The target is a PIN domain-containing protein.

Target sequence: MIAVLDTSAAVEIVLQRKSSAKFSQIIMQADLVLAPTLLIAEAANVFWKYQKLADYPYAHCEKMIEQAIALPDEYINEHELYLEAFKLGCELNHPVYDALFLVLARRNNAQLLTMDKKLIVAANKIGVESLN

Starting minibinder sequence: LETRVNLNVKVKIGAVITIAKFEILPSEVEKTIEEEKALAKEAAGDGKPQVKVKEKVFIVEVN

All structures and outcomes here were computed by a predictive model, and none was measured in an experiment.

## Variant 1: N8D/A15S

Carrying N8D/A15S, the binder was predicted to attach less firmly than the starting design, which remained the current lead. N8, on the binder's first strand, had hydrogen-bonded to target D73, while loop residue A15 only grazed target S20 and S24. The variant could not be placed reliably. An aspartate facing D73 might be repelled, though the mutations were not tested separately.

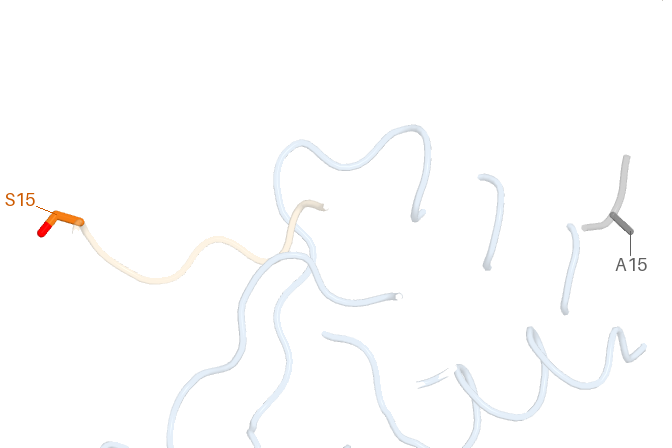
A15S overlaid on the earlier pose, with the old side chain gray and the new one orange; target residues, blue in close-ups, are too distant to appear here. Dashes in these pictures mark polar contacts in a single prediction; the text counts only contacts that most of the models share.

## Variant 2: K21Y

The sequence containing K21Y was predicted to bind more loosely than the current lead. On the binder's second strand, K21 had rested against target A70 and hydrogen-bonded to the backbone of A70 and P72. With tyrosine, no dependable binding arrangement emerged. A rigid ring may fit this spot less well than a slender, flexible chain.

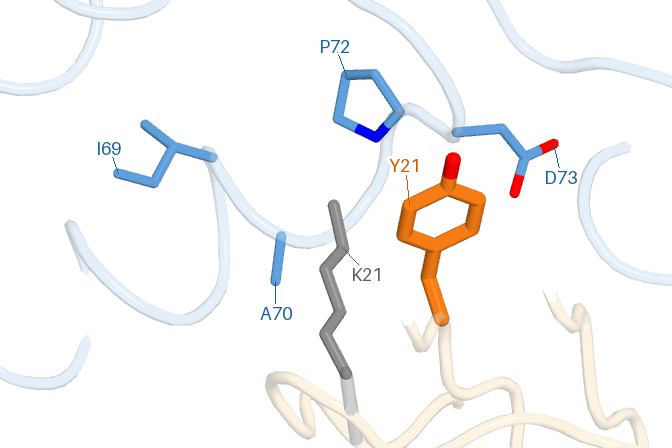
K21Y overlaid on the earlier pose, beside target A70 and P72.

## Variant 3: K12H/K21E

Variant K12H/K21E showed essentially no change in predicted affinity, so the current lead stayed. On the first strand, H12 kept the lysine's contacts with target S24 and M28 and added Q25. Binder E21 still lay against target A70 but lost the backbone hydrogen bonds.

Other contacts shifted too: binder N8 traded target D73 for the backbone of A70, and binder K10 gained a hydrogen bond to the backbone of target L71. Gains may have offset losses, and a positive charge at position 21 appeared dispensable in this pairing.

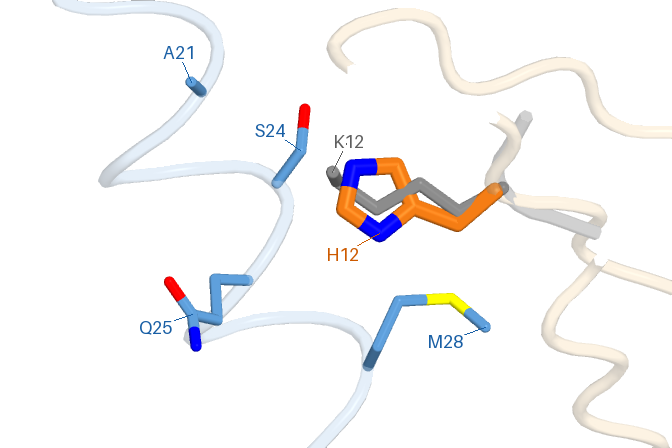
K12H with target S24, Q25 and M28.

## Variant 4: K12E/K52W

With K12E/K52W, the binder was expected to hold the target less firmly. Binder K12 had leaned on target S24 and M28, and K52, on the third strand, had hydrogen-bonded to the backbone of target M28, Q29 and A30. The new complex was uncertain. Tryptophan probably could not reproduce those bonds, but the added negative charge may also have mattered.

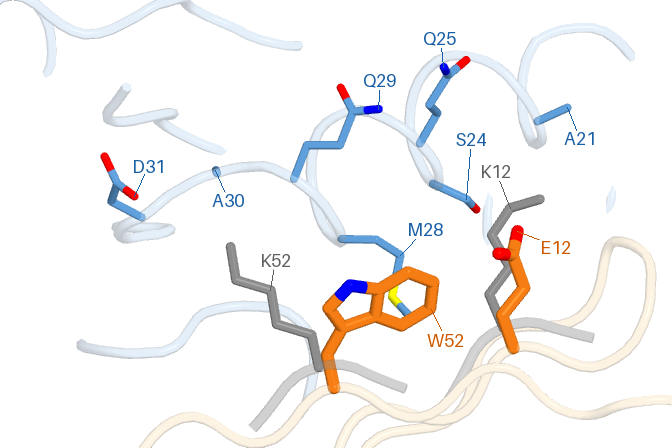
K12E/K52W with target S24, M28, Q29 and A30.

## Variant 5: K12T/I19Y

The K12T/I19Y sequence bound more loosely in the prediction. I19, on the binder's second strand, had made a hydrophobic contact with target L71. Tyrosine is larger and more polar, while threonine at position 12 has less reach toward target S24 and M28. Either could have hurt, and there was no trustworthy pose to distinguish them.

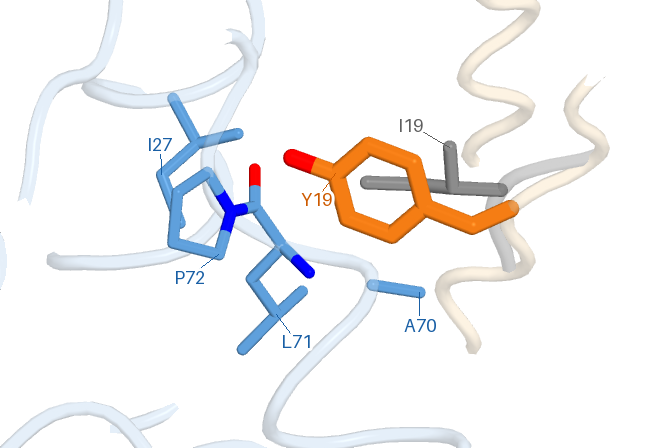
I19Y superimposed on the earlier pose, near target I27 and L71.

## Variant 6: A15R/K21Y

Variant A15R/K21Y came out with a loss in computed affinity. It put a long, charged side chain in the binder's loop and again removed the lysine that bonded to the backbone of target A70 and P72. Its placement was unresolved. Since K21Y had been unfavorable alone, this said little about the arginine.

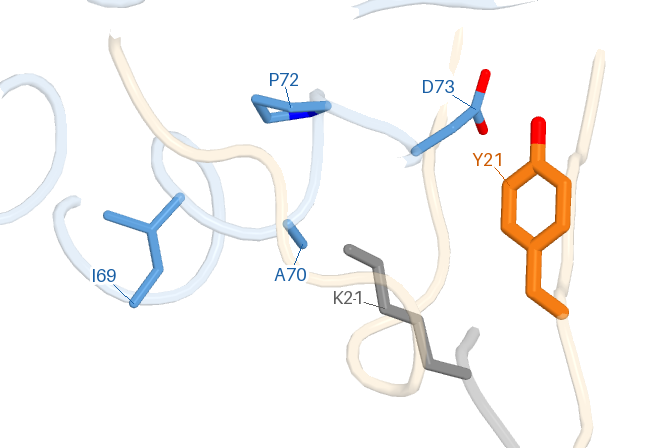
K21Y superimposed on the earlier pose, near target I69, A70 and P72.

## Variant 7: I19R/K54S

Carrying I19R/K54S, the binder was modelled as attaching less firmly. Arginine put a charge where binder I19 had met the hydrophobic target L71. On the third strand, serine replaced a lysine that had reached the backbone of target D31. Both changes plausibly cost contacts, although no reliable complex was available to confirm it.

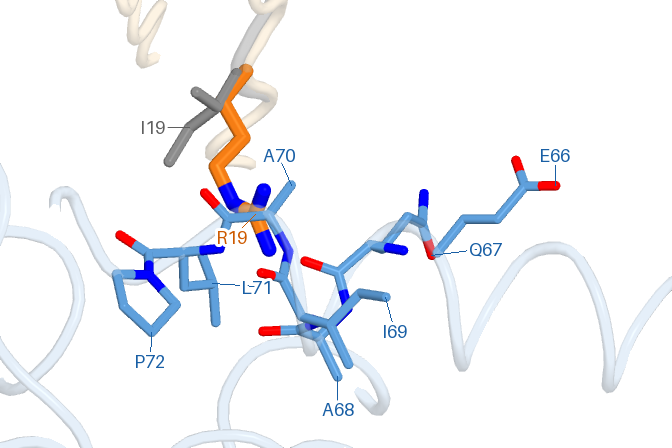
I19R overlaid on the earlier pose, beside target A70, L71 and P72.

## Variant 8: I17L

The sequence containing I17L was predicted to bind far more tightly and became the current lead. On the binder's second strand, leucine nestled against target S24, I27 and M28, just as isoleucine had, so the contacts alone did not explain the gain. Leucine branches farther from the backbone, which may let it settle better against this largely hydrophobic patch of helix.

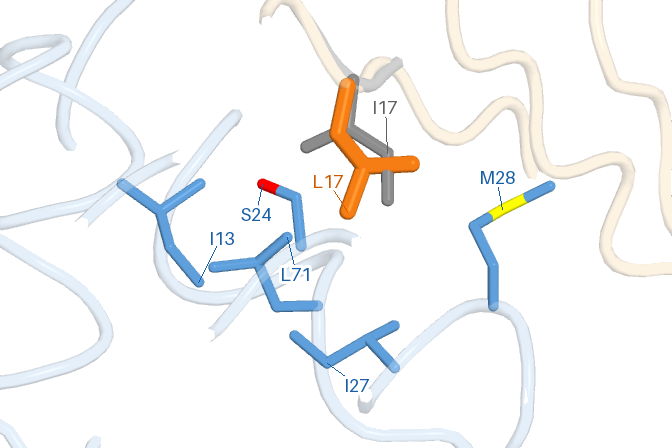
I17L with target S24, I27, M28 and L71.

## Variant 9: Q50K/V51A

Variant Q50K/V51A, built on the I17L lead, showed a large loss in predicted affinity. Both residues sat on the binder's third strand, where Q50 only brushed target Q25 and M28, and V51 only M28. The variant found no convincing pose. Such light contacts did not account for the result, which might instead reflect a less stable strand.

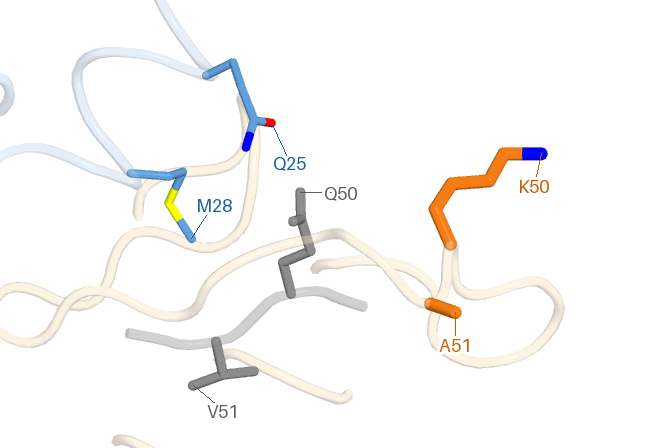
Q50K/V51A overlaid on the earlier pose, near target Q25 and M28.

## Variant 10: K21G/K54N

With K21G/K54N, the binder was predicted to attach much less firmly. In the current lead, K54 lay against target L32 and D73 and bonded to the backbone of D31. Asparagine has less reach, and glycine at position 21 leaves no side chain to meet target A70 and can loosen a strand. The pose was too uncertain to separate these possibilities.

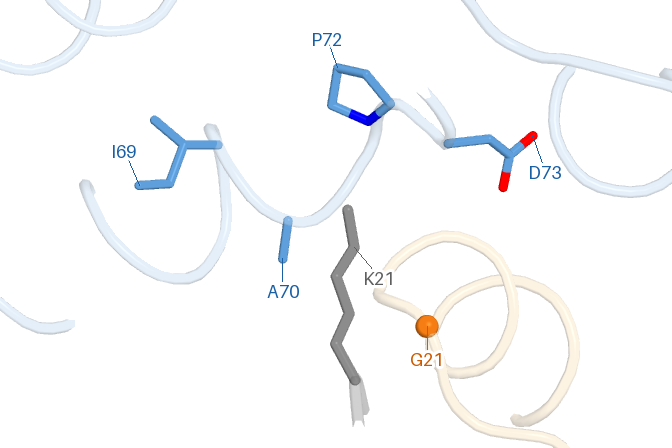
K21G with target A70, P72 and D73.

## Variant 11: K10V/L17R

The K10V/L17R sequence was expected to bind far more loosely. K10, on the binder's first strand, had formed a salt bridge with target D73 and touched M28. Valine cannot make that bridge, and arginine at binder position 17 brought a charge to the patch around target I27 and M28. Either might explain why no credible complex emerged.

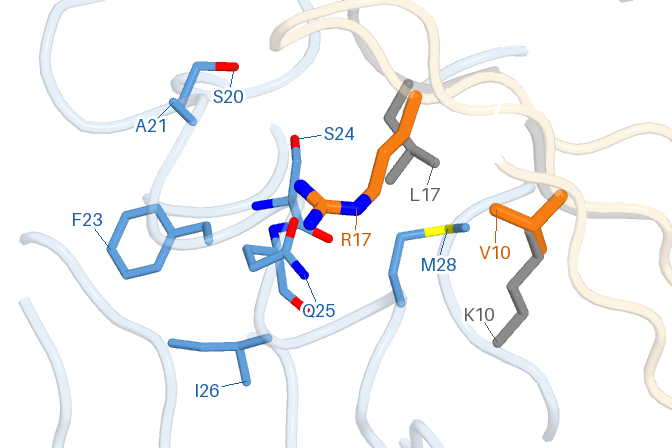
K10V/L17R superimposed on the earlier pose, near target S24, Q25 and M28.

## Variant 12: A15R/K56Q

For variant A15R/K56Q, computed affinity fell sharply. The new loop arginine hydrogen-bonded to the backbone of target R17. On the binder's third strand, however, K56 had formed a salt bridge with target E74, and glutamine made no lasting contact. Losing that charge pair was a plausible cause, though K56Q was never tested alone.

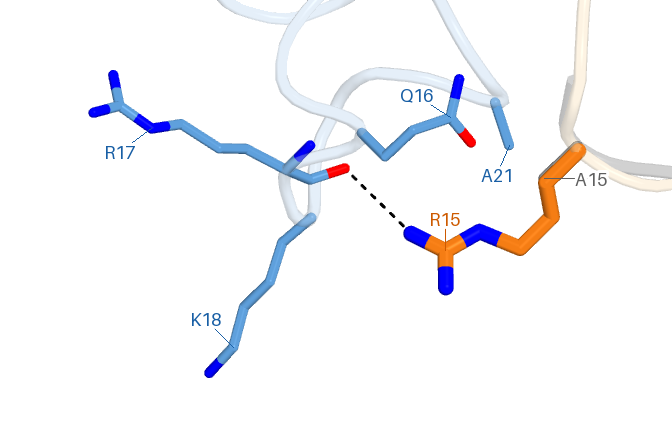
A15R with target Q16, R17, K18 and A21.

## Variant 13: L17T

Carrying L17T, the binder was modelled as holding on far less firmly. Threonine made a hydrogen bond to target S24 but gave up leucine's packing against S24, I27 and M28. As a single mutation, it offered good evidence that hydrophobic bulk was worth more here than an extra polar bond.

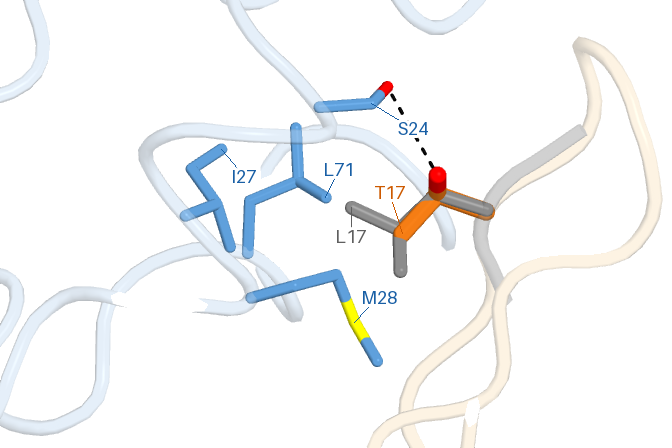
L17T with target S24, I27 and M28.

## Variant 14: K12L/A15N

The sequence containing K12L/A15N was predicted to bind more tightly, and both mutations joined I17L in the current lead. Binder L12 lost the lysine's contact with target S24 but kept M28, a natural hydrophobic partner for leucine. In the loop, N15 settled against target A21, which alanine had only skimmed. Either mutation, or both, could have supplied the gain.

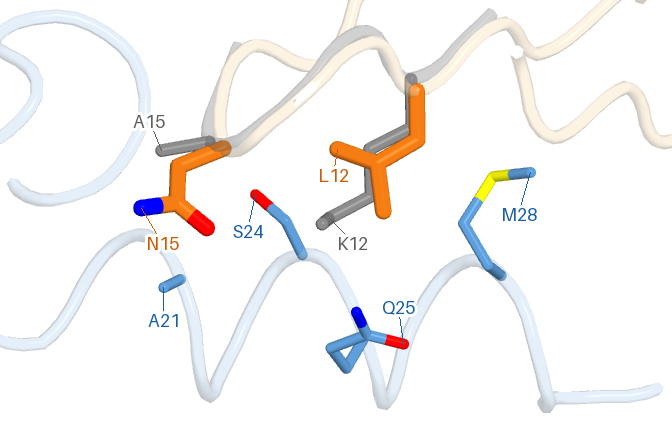
K12L/A15N with target A21, S24, Q25 and M28.

## Variant 15: N8Y/L17S

Variant N8Y/L17S brought a large drop in predicted affinity. In the current lead, N8 hydrogen-bonded to target D73, and L17 touched target S24, I27, M28 and L71. The variant could not be positioned with confidence. Small, polar serine probably left that patch poorly covered, as threonine had, and the tyrosine may have added to the cost.

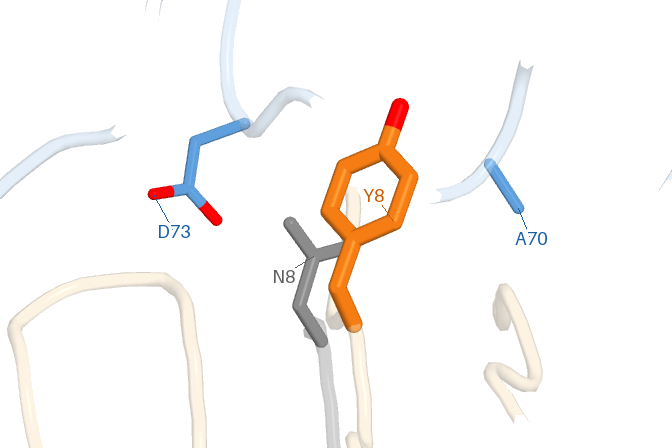
N8Y overlaid on the earlier pose, beside target A70 and D73.

## Variant 16: T32I/K54Y

With T32I/K54Y, the binder was expected to attach more firmly, and this variant became the current lead. Y54 gave up the lysine's bond to the backbone of target D31 and kept its packing against L32 and D73, while also lying against E74 and hydrogen-bonding to it. Nearby, binder K52 gained a salt bridge with target D31 and lost its bond to the M28 backbone.

Position 32, in the binder's helix, made no consistent target contact before or after. That made the tyrosine the likelier contributor, although an effect of T32I on the fold could not be excluded.

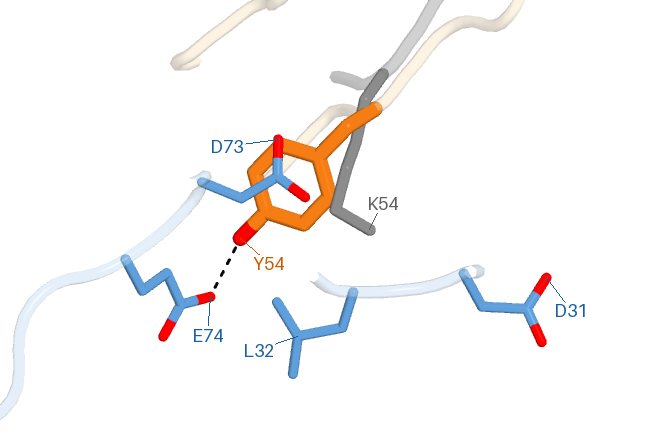
K54Y with target D31, L32, D73 and E74.

## Variant 17: N15S/K21F

The N15S/K21F sequence bound far more loosely in the prediction. Binder S15 only grazed target S20 and A21, and F21 kept none of the lysine's contacts with target A70 and P72. Binder N8 also switched from target D73 to the A70 backbone, and K52 lost its bridge to target D31. New contacts from binder K10 to target I27 and L71 apparently did not compensate.

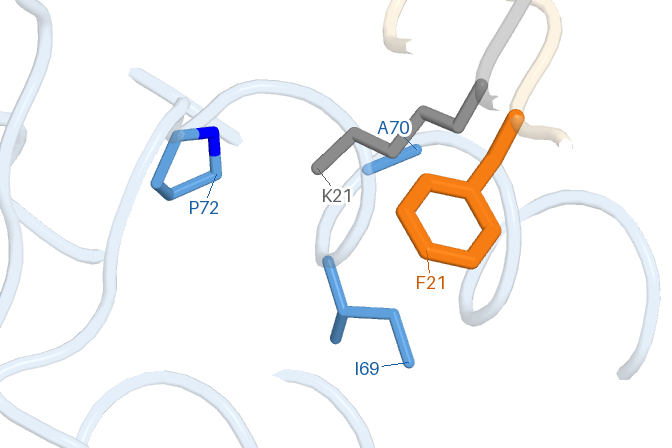
K21F with target I69, A70 and P72.

## Variant 18: N8Y/V16S

Variant N8Y/V16S showed a steep loss in computed affinity. Binder Y8 rested against target D73 without asparagine's hydrogen bond, while second-strand position 16 stayed in only faint contact with target Q16. Among other shifts, binder N15 left target A21 and the bridge from K52 to target D31 disappeared. The missing polar bonds may have mattered, as may serine's weaker preference for strands.

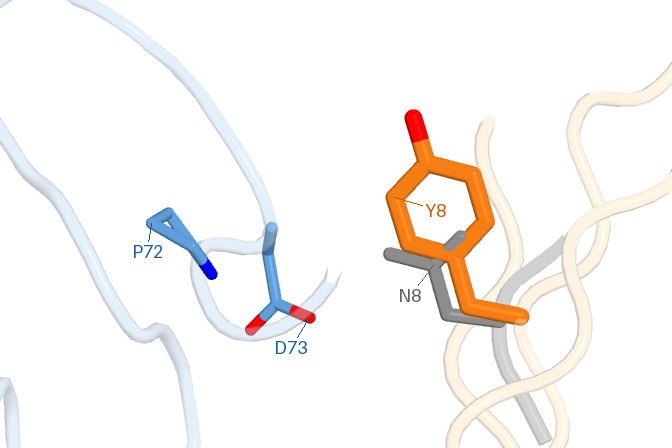
N8Y with target P72 and D73.

## Variant 19: N8H/K21P

Carrying N8H/K21P, the binder was predicted to attach much less firmly. The mutations replaced side chains that had hydrogen-bonded to target D73 and the backbone of A70 and P72, and no well-defined complex resulted. Proline also lacks the backbone NH used in strand pairing, so it may have disturbed the binder's sheet.

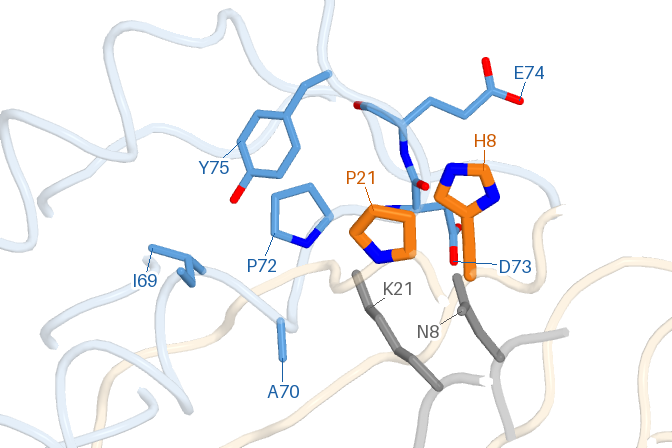
N8H/K21P superimposed on the earlier pose, near target A70, P72 and D73.

## What this target wants

The best design was variant 16, which carried K12L/A15N/I17L/T32I/K54Y and was predicted to bind far more tightly than the start, with a confidently modelled interface.

Final sequence: LETRVNLNVKVLIGNVLTIAKFEILPSEVEKIIEEEKALAKEAAGDGKPQVKVYEKVFIVEVN

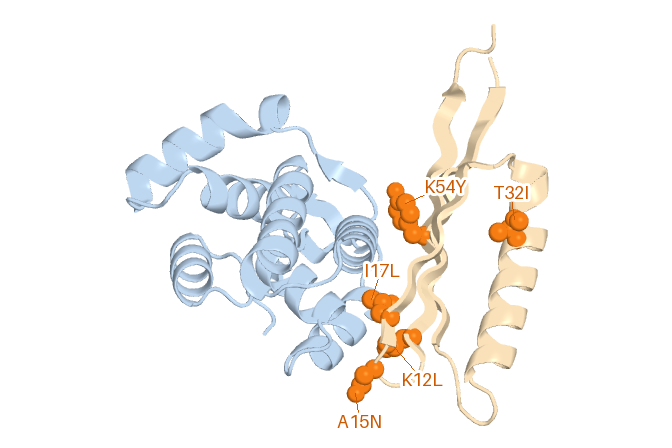
The whole final complex, with the target pale blue, the binder pale orange and side chains that differ from the start as orange spheres.

The predictions favor hydrophobic side chains against the target's helices: leucine at binder position 17 against target I27 and M28, and isoleucine at 19 against target L71. Position 17 gave the clearest evidence, with leucine far ahead of both isoleucine and threonine. Leucine at 12 and asparagine at 15 were favored as a pair, meeting target M28 and A21 respectively.

Around that patch, the predictions favor polar side chains with the reach to meet their partners. Binder N8 and K10 engage target D73, K52 pairs with target D31, and Y54 and K56 meet target E74. Position 21 appears to suit a long, flexible chain against target A70, with lysine retained and glutamate tolerated alongside K12H.

They disfavor polar or charged residues at 17 and 19, aromatic rings, glycine or proline at 21, replacing N8, and removing the lysines that form salt bridges. Most of these warnings rest on paired mutations, so they are less certain than those against L17T and K21Y. Even the lightly touching Q50 and V51 are best kept, since changing them together carried a large predicted cost.